Substitutions in a minibinder against a putative pterin-4-alpha-carbinolamine dehydratase

A surface that mixes charged groups, exposed backbone and small nonpolar patches poses a chemical problem: a binder must cover the nonpolar parts while replacing the hydrogen bonds that the polar parts made with water. The site studied here, on a putative pterin-4-alpha-carbinolamine dehydratase from a Nitriliruptorales bacterium, was of this kind. All structures and binding outcomes came from computation, and none was measured.

Target sequence: MTDELNPDALHKALNELNGWSGTKDGIHKTYRFTDADLARAFVDRVSTLADQMNHHPDVSVDGGTVELLLVTHSAGGVTQKDLDLATRIDTGEAHGDANPDNPAAGRGDA

Starting binder, 77 residues: SALMLKYFIRYIRLLRRRVKEGEYSKEYIRVAFRILRKAIEDIKRRKPKSKEEKELMKEALKAFKEYEKVVKEKLSQ

In the starting model, the binder's first helix lay against the target's D25 loop and the region from V71 to G76. Its second helix crossed the target strands bearing H28, D58, S60, E67 and L69. Every substitution was made in the binder, and each trial was built on and compared with the running best, initially the starting design.

Trial 1 made Y11L in the first helix, where the tyrosine had hydrogen-bonded to the backbone of target D25 and rested against target V71 and H73. Given Y11L, the variant was expected to fall far short of the running best in binding. No reliable bound arrangement emerged. Leucine is shorter and has neither ring nor hydroxyl, so it presumably could not bridge those parts of the site.

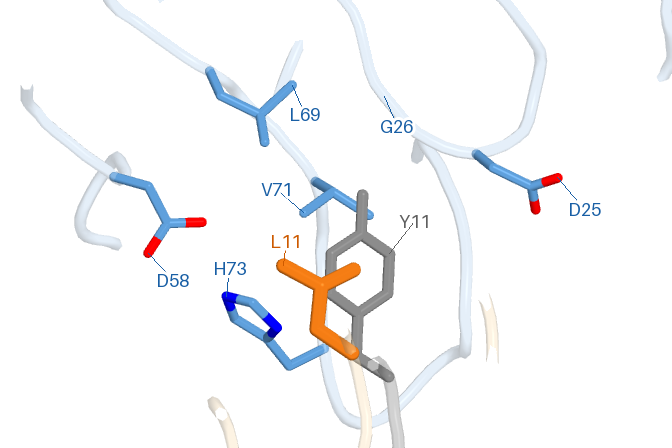
Y11L near target D25, V71 and H73, with the old side chain in gray, the new one in orange and target residues in blue. The close-ups each come from a single predicted structure, whose polar contacts are dashed; the text follows the consensus of the predictions, so the two can differ.

Trial 2 made Y28E in the second helix. The tyrosine had covered target G22, T23, G26 and H28, with hydrogen bonds to T23 and the G26 backbone. After Y28E, predicted affinity roughly held, and the running best was retained. The glutamate kept only a contact with target T23. Its charge may have suited the nearby target H28 or K24, but the contacts did not explain why the loss cost so little.

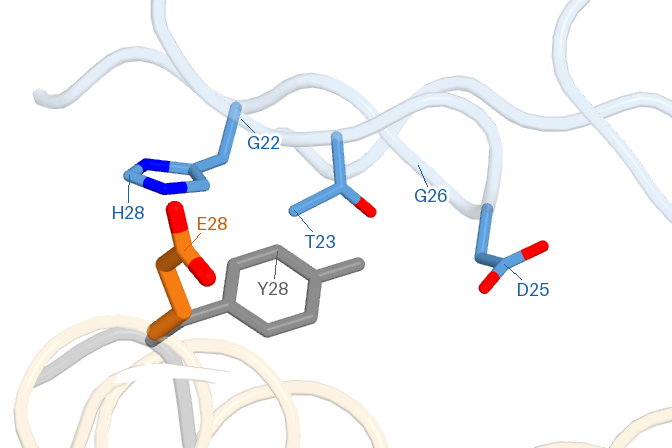
Y28E beside target G22, T23, G26 and H28.

Trial 3 combined R18F and Y28L. R18, in the first helix, had formed a salt bridge with target D25 while lying near the like-charged target K24, and Y28 had bonded to target T23 and G26. Carrying both substitutions, the modelled complex appeared far less stable than the running best. The binder could not be placed with confidence. Removing polar partners from both sides of the target loop was a plausible cause, though neither change could be blamed individually.

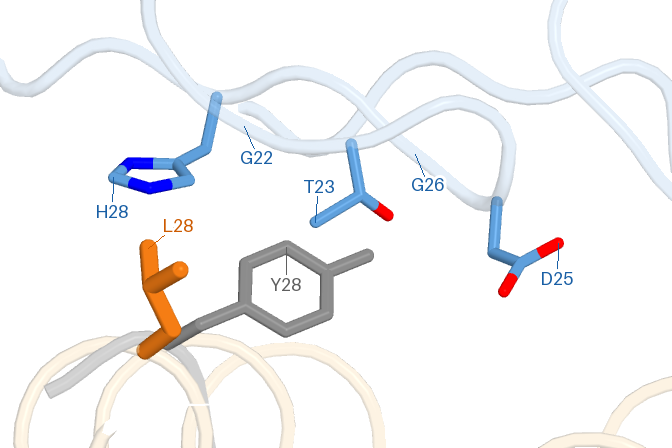
Y28L near target T23, G26 and H28, with the variant laid onto the earlier design's pose.

Trial 4 made F8I, at a first-helix position that had only grazed target D58 and H73. Per the model, F8I probably impaired recognition of the target. The isoleucine still brushed target H73. Binder R10 gained a bond to the H73 backbone and binder Y11 reached target L69, but binder Y28 lost target T23 and binder L36 lost target L69. These scattered changes suggested that the phenylalanine helped to position the helices.

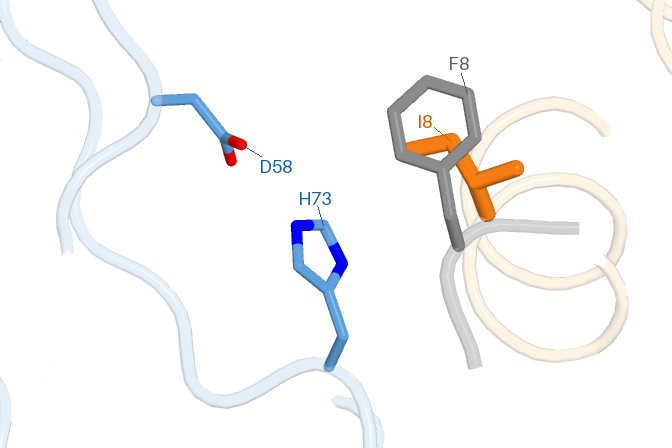
F8I beside target D58 and H73.

Trial 5 made Y28R, replacing the ring that lay across target G22, T23, G26 and H28. Given Y28R, the variant was expected to bind much more weakly than the running best. The arginine only skimmed target G22, T23 and H28. Binder R34 lost its packing against target E67, while binder I35 picked up target L68. Since glutamate had been tolerated, added positive charge may have been unwelcome on this already basic binder, near target K24.

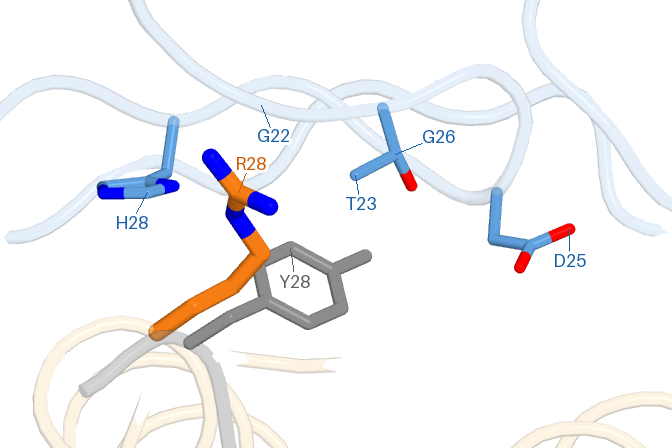
Y28R beside target G22, T23 and H28.

Trial 6 paired F8N with Y24L. F8 had lightly touched target D58 and H73, while Y24, in the loop between the binder's helices, had lain against target T23 and D25 and hydrogen-bonded to D25. As a result of the pair, predicted affinity decreased sharply. No dependable pose was found. Leucine could not supply the bond to D25, and asparagine offered little nonpolar bulk, but the two effects were not separable.

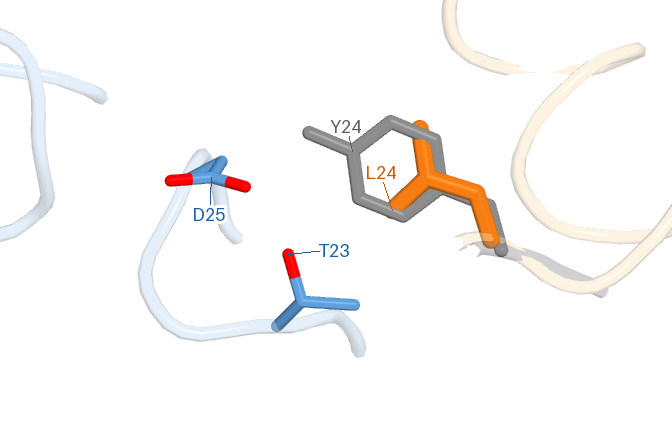
Y24L near target T23 and D25, with the variant laid onto the earlier design's pose.

Trial 7 made Y7R in the first helix, where the tyrosine had leaned on target H73 and S74. Carrying Y7R, the modelled complex appeared less stable than the running best. The arginine retained S74 but not H73, and binder I35 gained a contact with target L68. A flat aromatic ring probably made a better partner for the histidine than a flexible, charged chain.

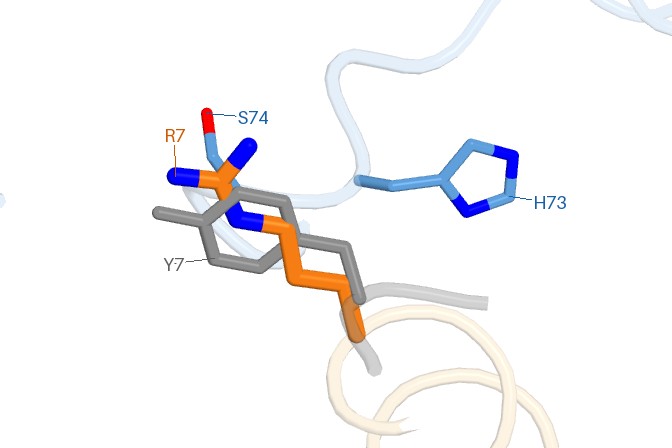
Y7R beside target H73 and S74.

Trial 8 made A39T in the second helix, where the alanine had only just reached target D58. Per the model, A39T probably enhanced recognition of the target, and this variant became the running best. The threonine hydrogen-bonded to D58. Its hydroxyl likely gave the carboxylate a partner at the right distance while adding little bulk.

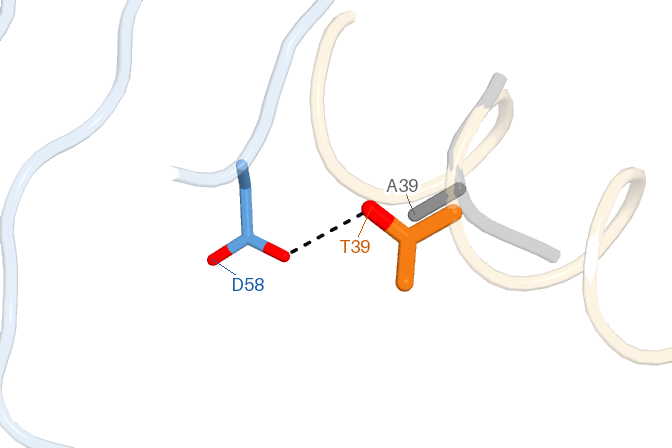
A39T beside target D58.

Trial 9 made Y11F on the design now carrying T39. The tyrosine had bonded to the backbone of target D25 and contacted target V71 and H73. Given Y11F, the variant was expected to fall well below the running best in binding. The pose shifted, the phenylalanine made no consistent target contact, and binder Y28 lost its bond to target T23. Only a hydroxyl had been removed, so this result, together with Y11L, suggested that the backbone hydrogen bond fixed the binder's placement.

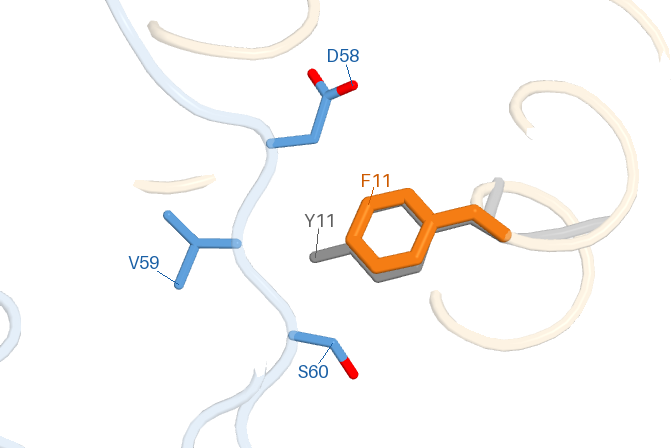
Y11F with target D58, V59 and S60, the old binder laid onto the new pose.

Trial 10 made F8Q, replacing a ring that in the running best only brushed target H73. As a result of F8Q, predicted affinity decreased. The glutamine did form a hydrogen bond to H73. That bond apparently did not repay the loss of the phenylalanine, whose value may have lain in packing within the binder.

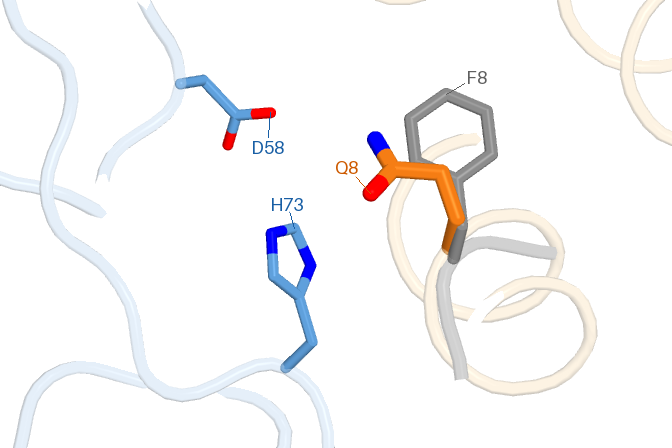
F8Q beside target D58 and H73.

Trial 11 combined Y7N and I35A. Y7 had rested on target H73 and S74, and I35, in the second helix, had sat on target D58, V59, E67 and L69. Carrying both, the modelled complex appeared much less stable than the running best. The asparagine kept both of the tyrosine's neighbours, whereas the alanine reached only D58. Binder V31 gained target E67, but binder R18 lost its packing on target D25 and binder Y28 came away from target T23. Poorer coverage of the strands was a reasonable explanation, although Y7N may also have contributed.

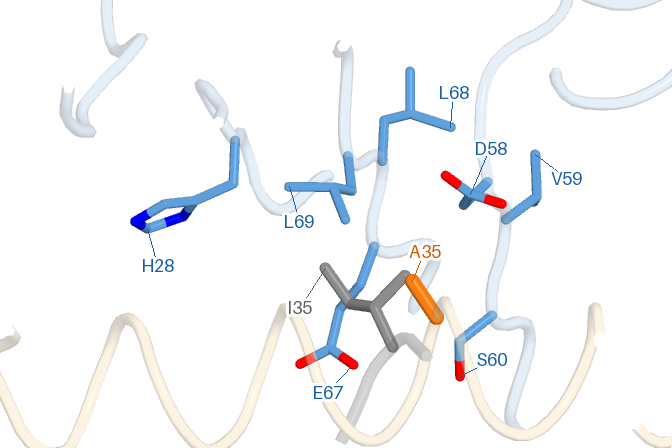
I35A over target D58, V59, E67 and L69.

Trial 12 made I35L alone, exchanging the isoleucine on target D58, V59, E67 and L69 for its isomer. Per the model, I35L probably impaired recognition severely. The leucine touched the same target residues and S60 as well, while neighbouring binder L36 lost target D58. The contacts hardly accounted for so large a drop, though isoleucine's branching close to the backbone may have fitted the strands more snugly.

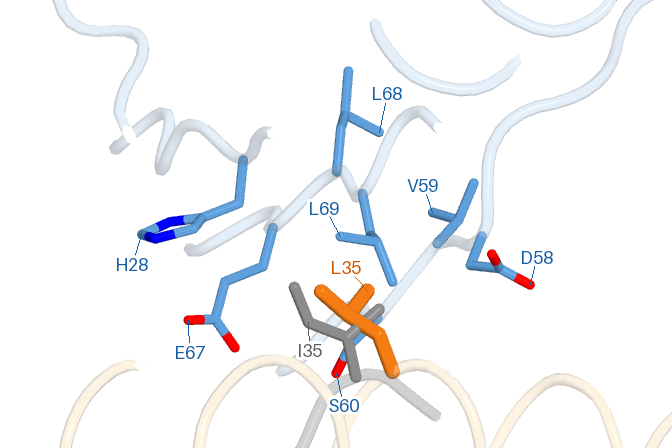
I35L over target D58, V59, S60, E67 and L69.

Trial 13 made T39N, at the threonine that hydrogen-bonded to target D58. Given T39N, the variant was expected to fall far short of the running best in binding. The asparagine kept a bond to D58 and also pressed against it, but binder L36 lost that residue and binder Y28 lost its bond to target T23. The longer amide may have reached D58 only by displacing the helix, which the more compact alanine and threonine would not have needed to do.

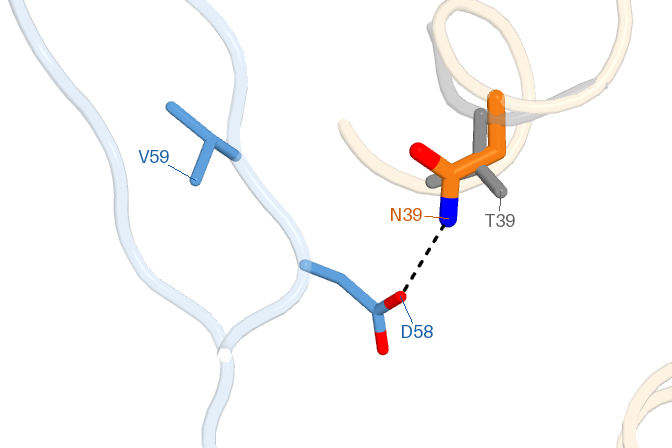
T39N beside target D58 and V59.

Trial 14 made F8W, enlarging the ring that had grazed target H73. As a result of F8W, predicted affinity fell. The tryptophan made only glancing contact with target D58 and H73. Aliphatic, polar and larger aromatic replacements had all fared worse, which pointed to a space shaped for phenylalanine, although the target contacts did not establish this.

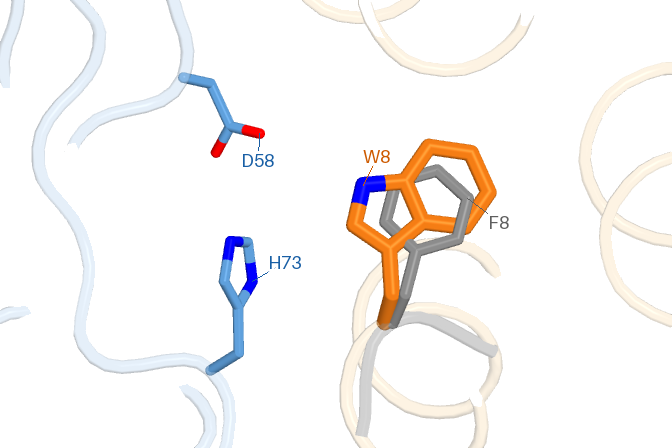
F8W beside target D58 and H73.

Trial 15 made Y28T, changing the tyrosine that spanned target G22, T23, G26 and H28. Carrying Y28T, the modelled complex appeared far less stable than the running best. The threonine merely brushed H28, and binder I35 gained target L68. Threonine probably lacked both the reach of tyrosine and whatever compensation glutamate's charge had provided.

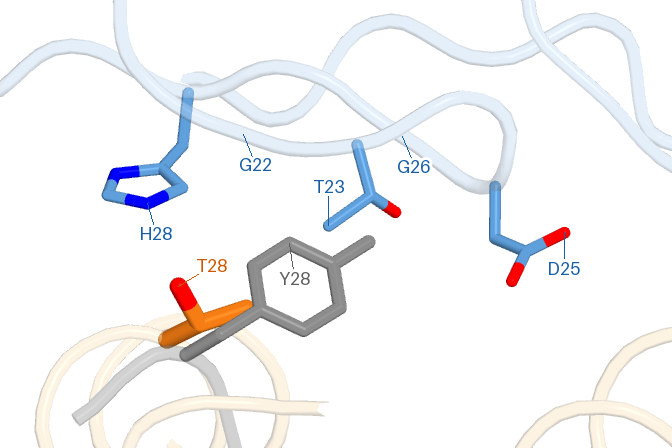
Y28T near target T23, G26 and H28.

Trial 16 combined L14M and A32L. L14, in the first helix, had touched target G76, and A32, in the second, had made no lasting target contact. Per the model, the pair probably enhanced recognition, and the variant became the running best. The methionine lay against target D25 instead of G76, the leucine reached target L69, and binder Y24 lost its contact with target T23. Leucine against leucine plausibly buried more nonpolar surface, and the flexible methionine may have fitted well along the loop, but neither substitution was tested alone.

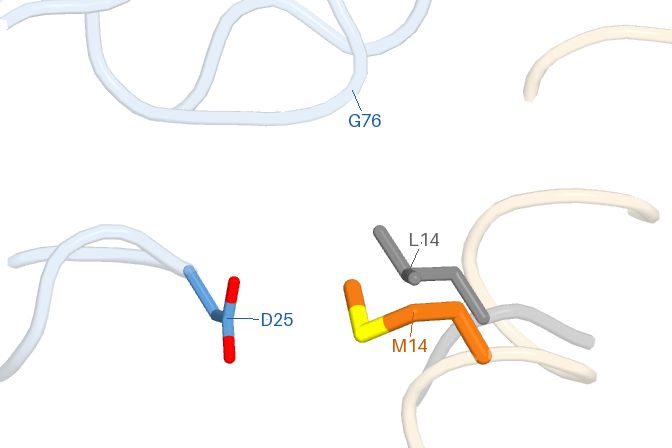
L14M with target D25 and G76.

The best design overall carried L14M, A32L and A39T. It had a confidently modelled interface and was predicted to bind far better than the starting design.

Final sequence: SALMLKYFIRYIRMLRRRVKEGEYSKEYIRVLFRILRKTIEDIKRRKPKSKEEKELMKEALKAFKEYEKVVKEKLSQ

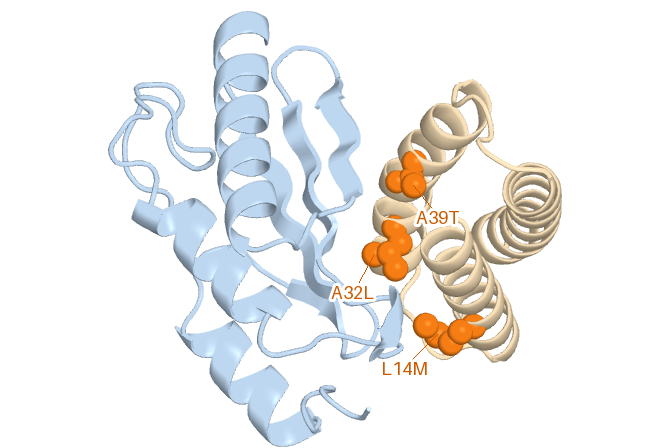
The final complex, with the target in pale blue, the binder in pale orange and side chains that differ from the start as orange spheres.

Around the target's D25 loop, the predictions favored hydrogen-bonding aromatics. Binder position 11 needed tyrosine, with its hydroxyl available to the D25 backbone. Binder R18 and Y24 also engaged target D25, although they were changed only in paired substitutions. Position 28 accepted tyrosine or glutamate, and position 7 did better with tyrosine than arginine against target H73 and S74.

Over the target strands, the predictions favored close fit: isoleucine at binder position 35, a compact threonine at 39 to bond with target D58, and leucine at 32 against target L69, introduced together with methionine at 14. Binder L36 and the salt bridge from binder R34 to target E67 supported this face but were not varied. The changes to avoid were removing the Y11 hydroxyl, placing arginine or threonine at 28, reshaping I35, putting asparagine at 39, and replacing F8 simply because it made little contact with the target.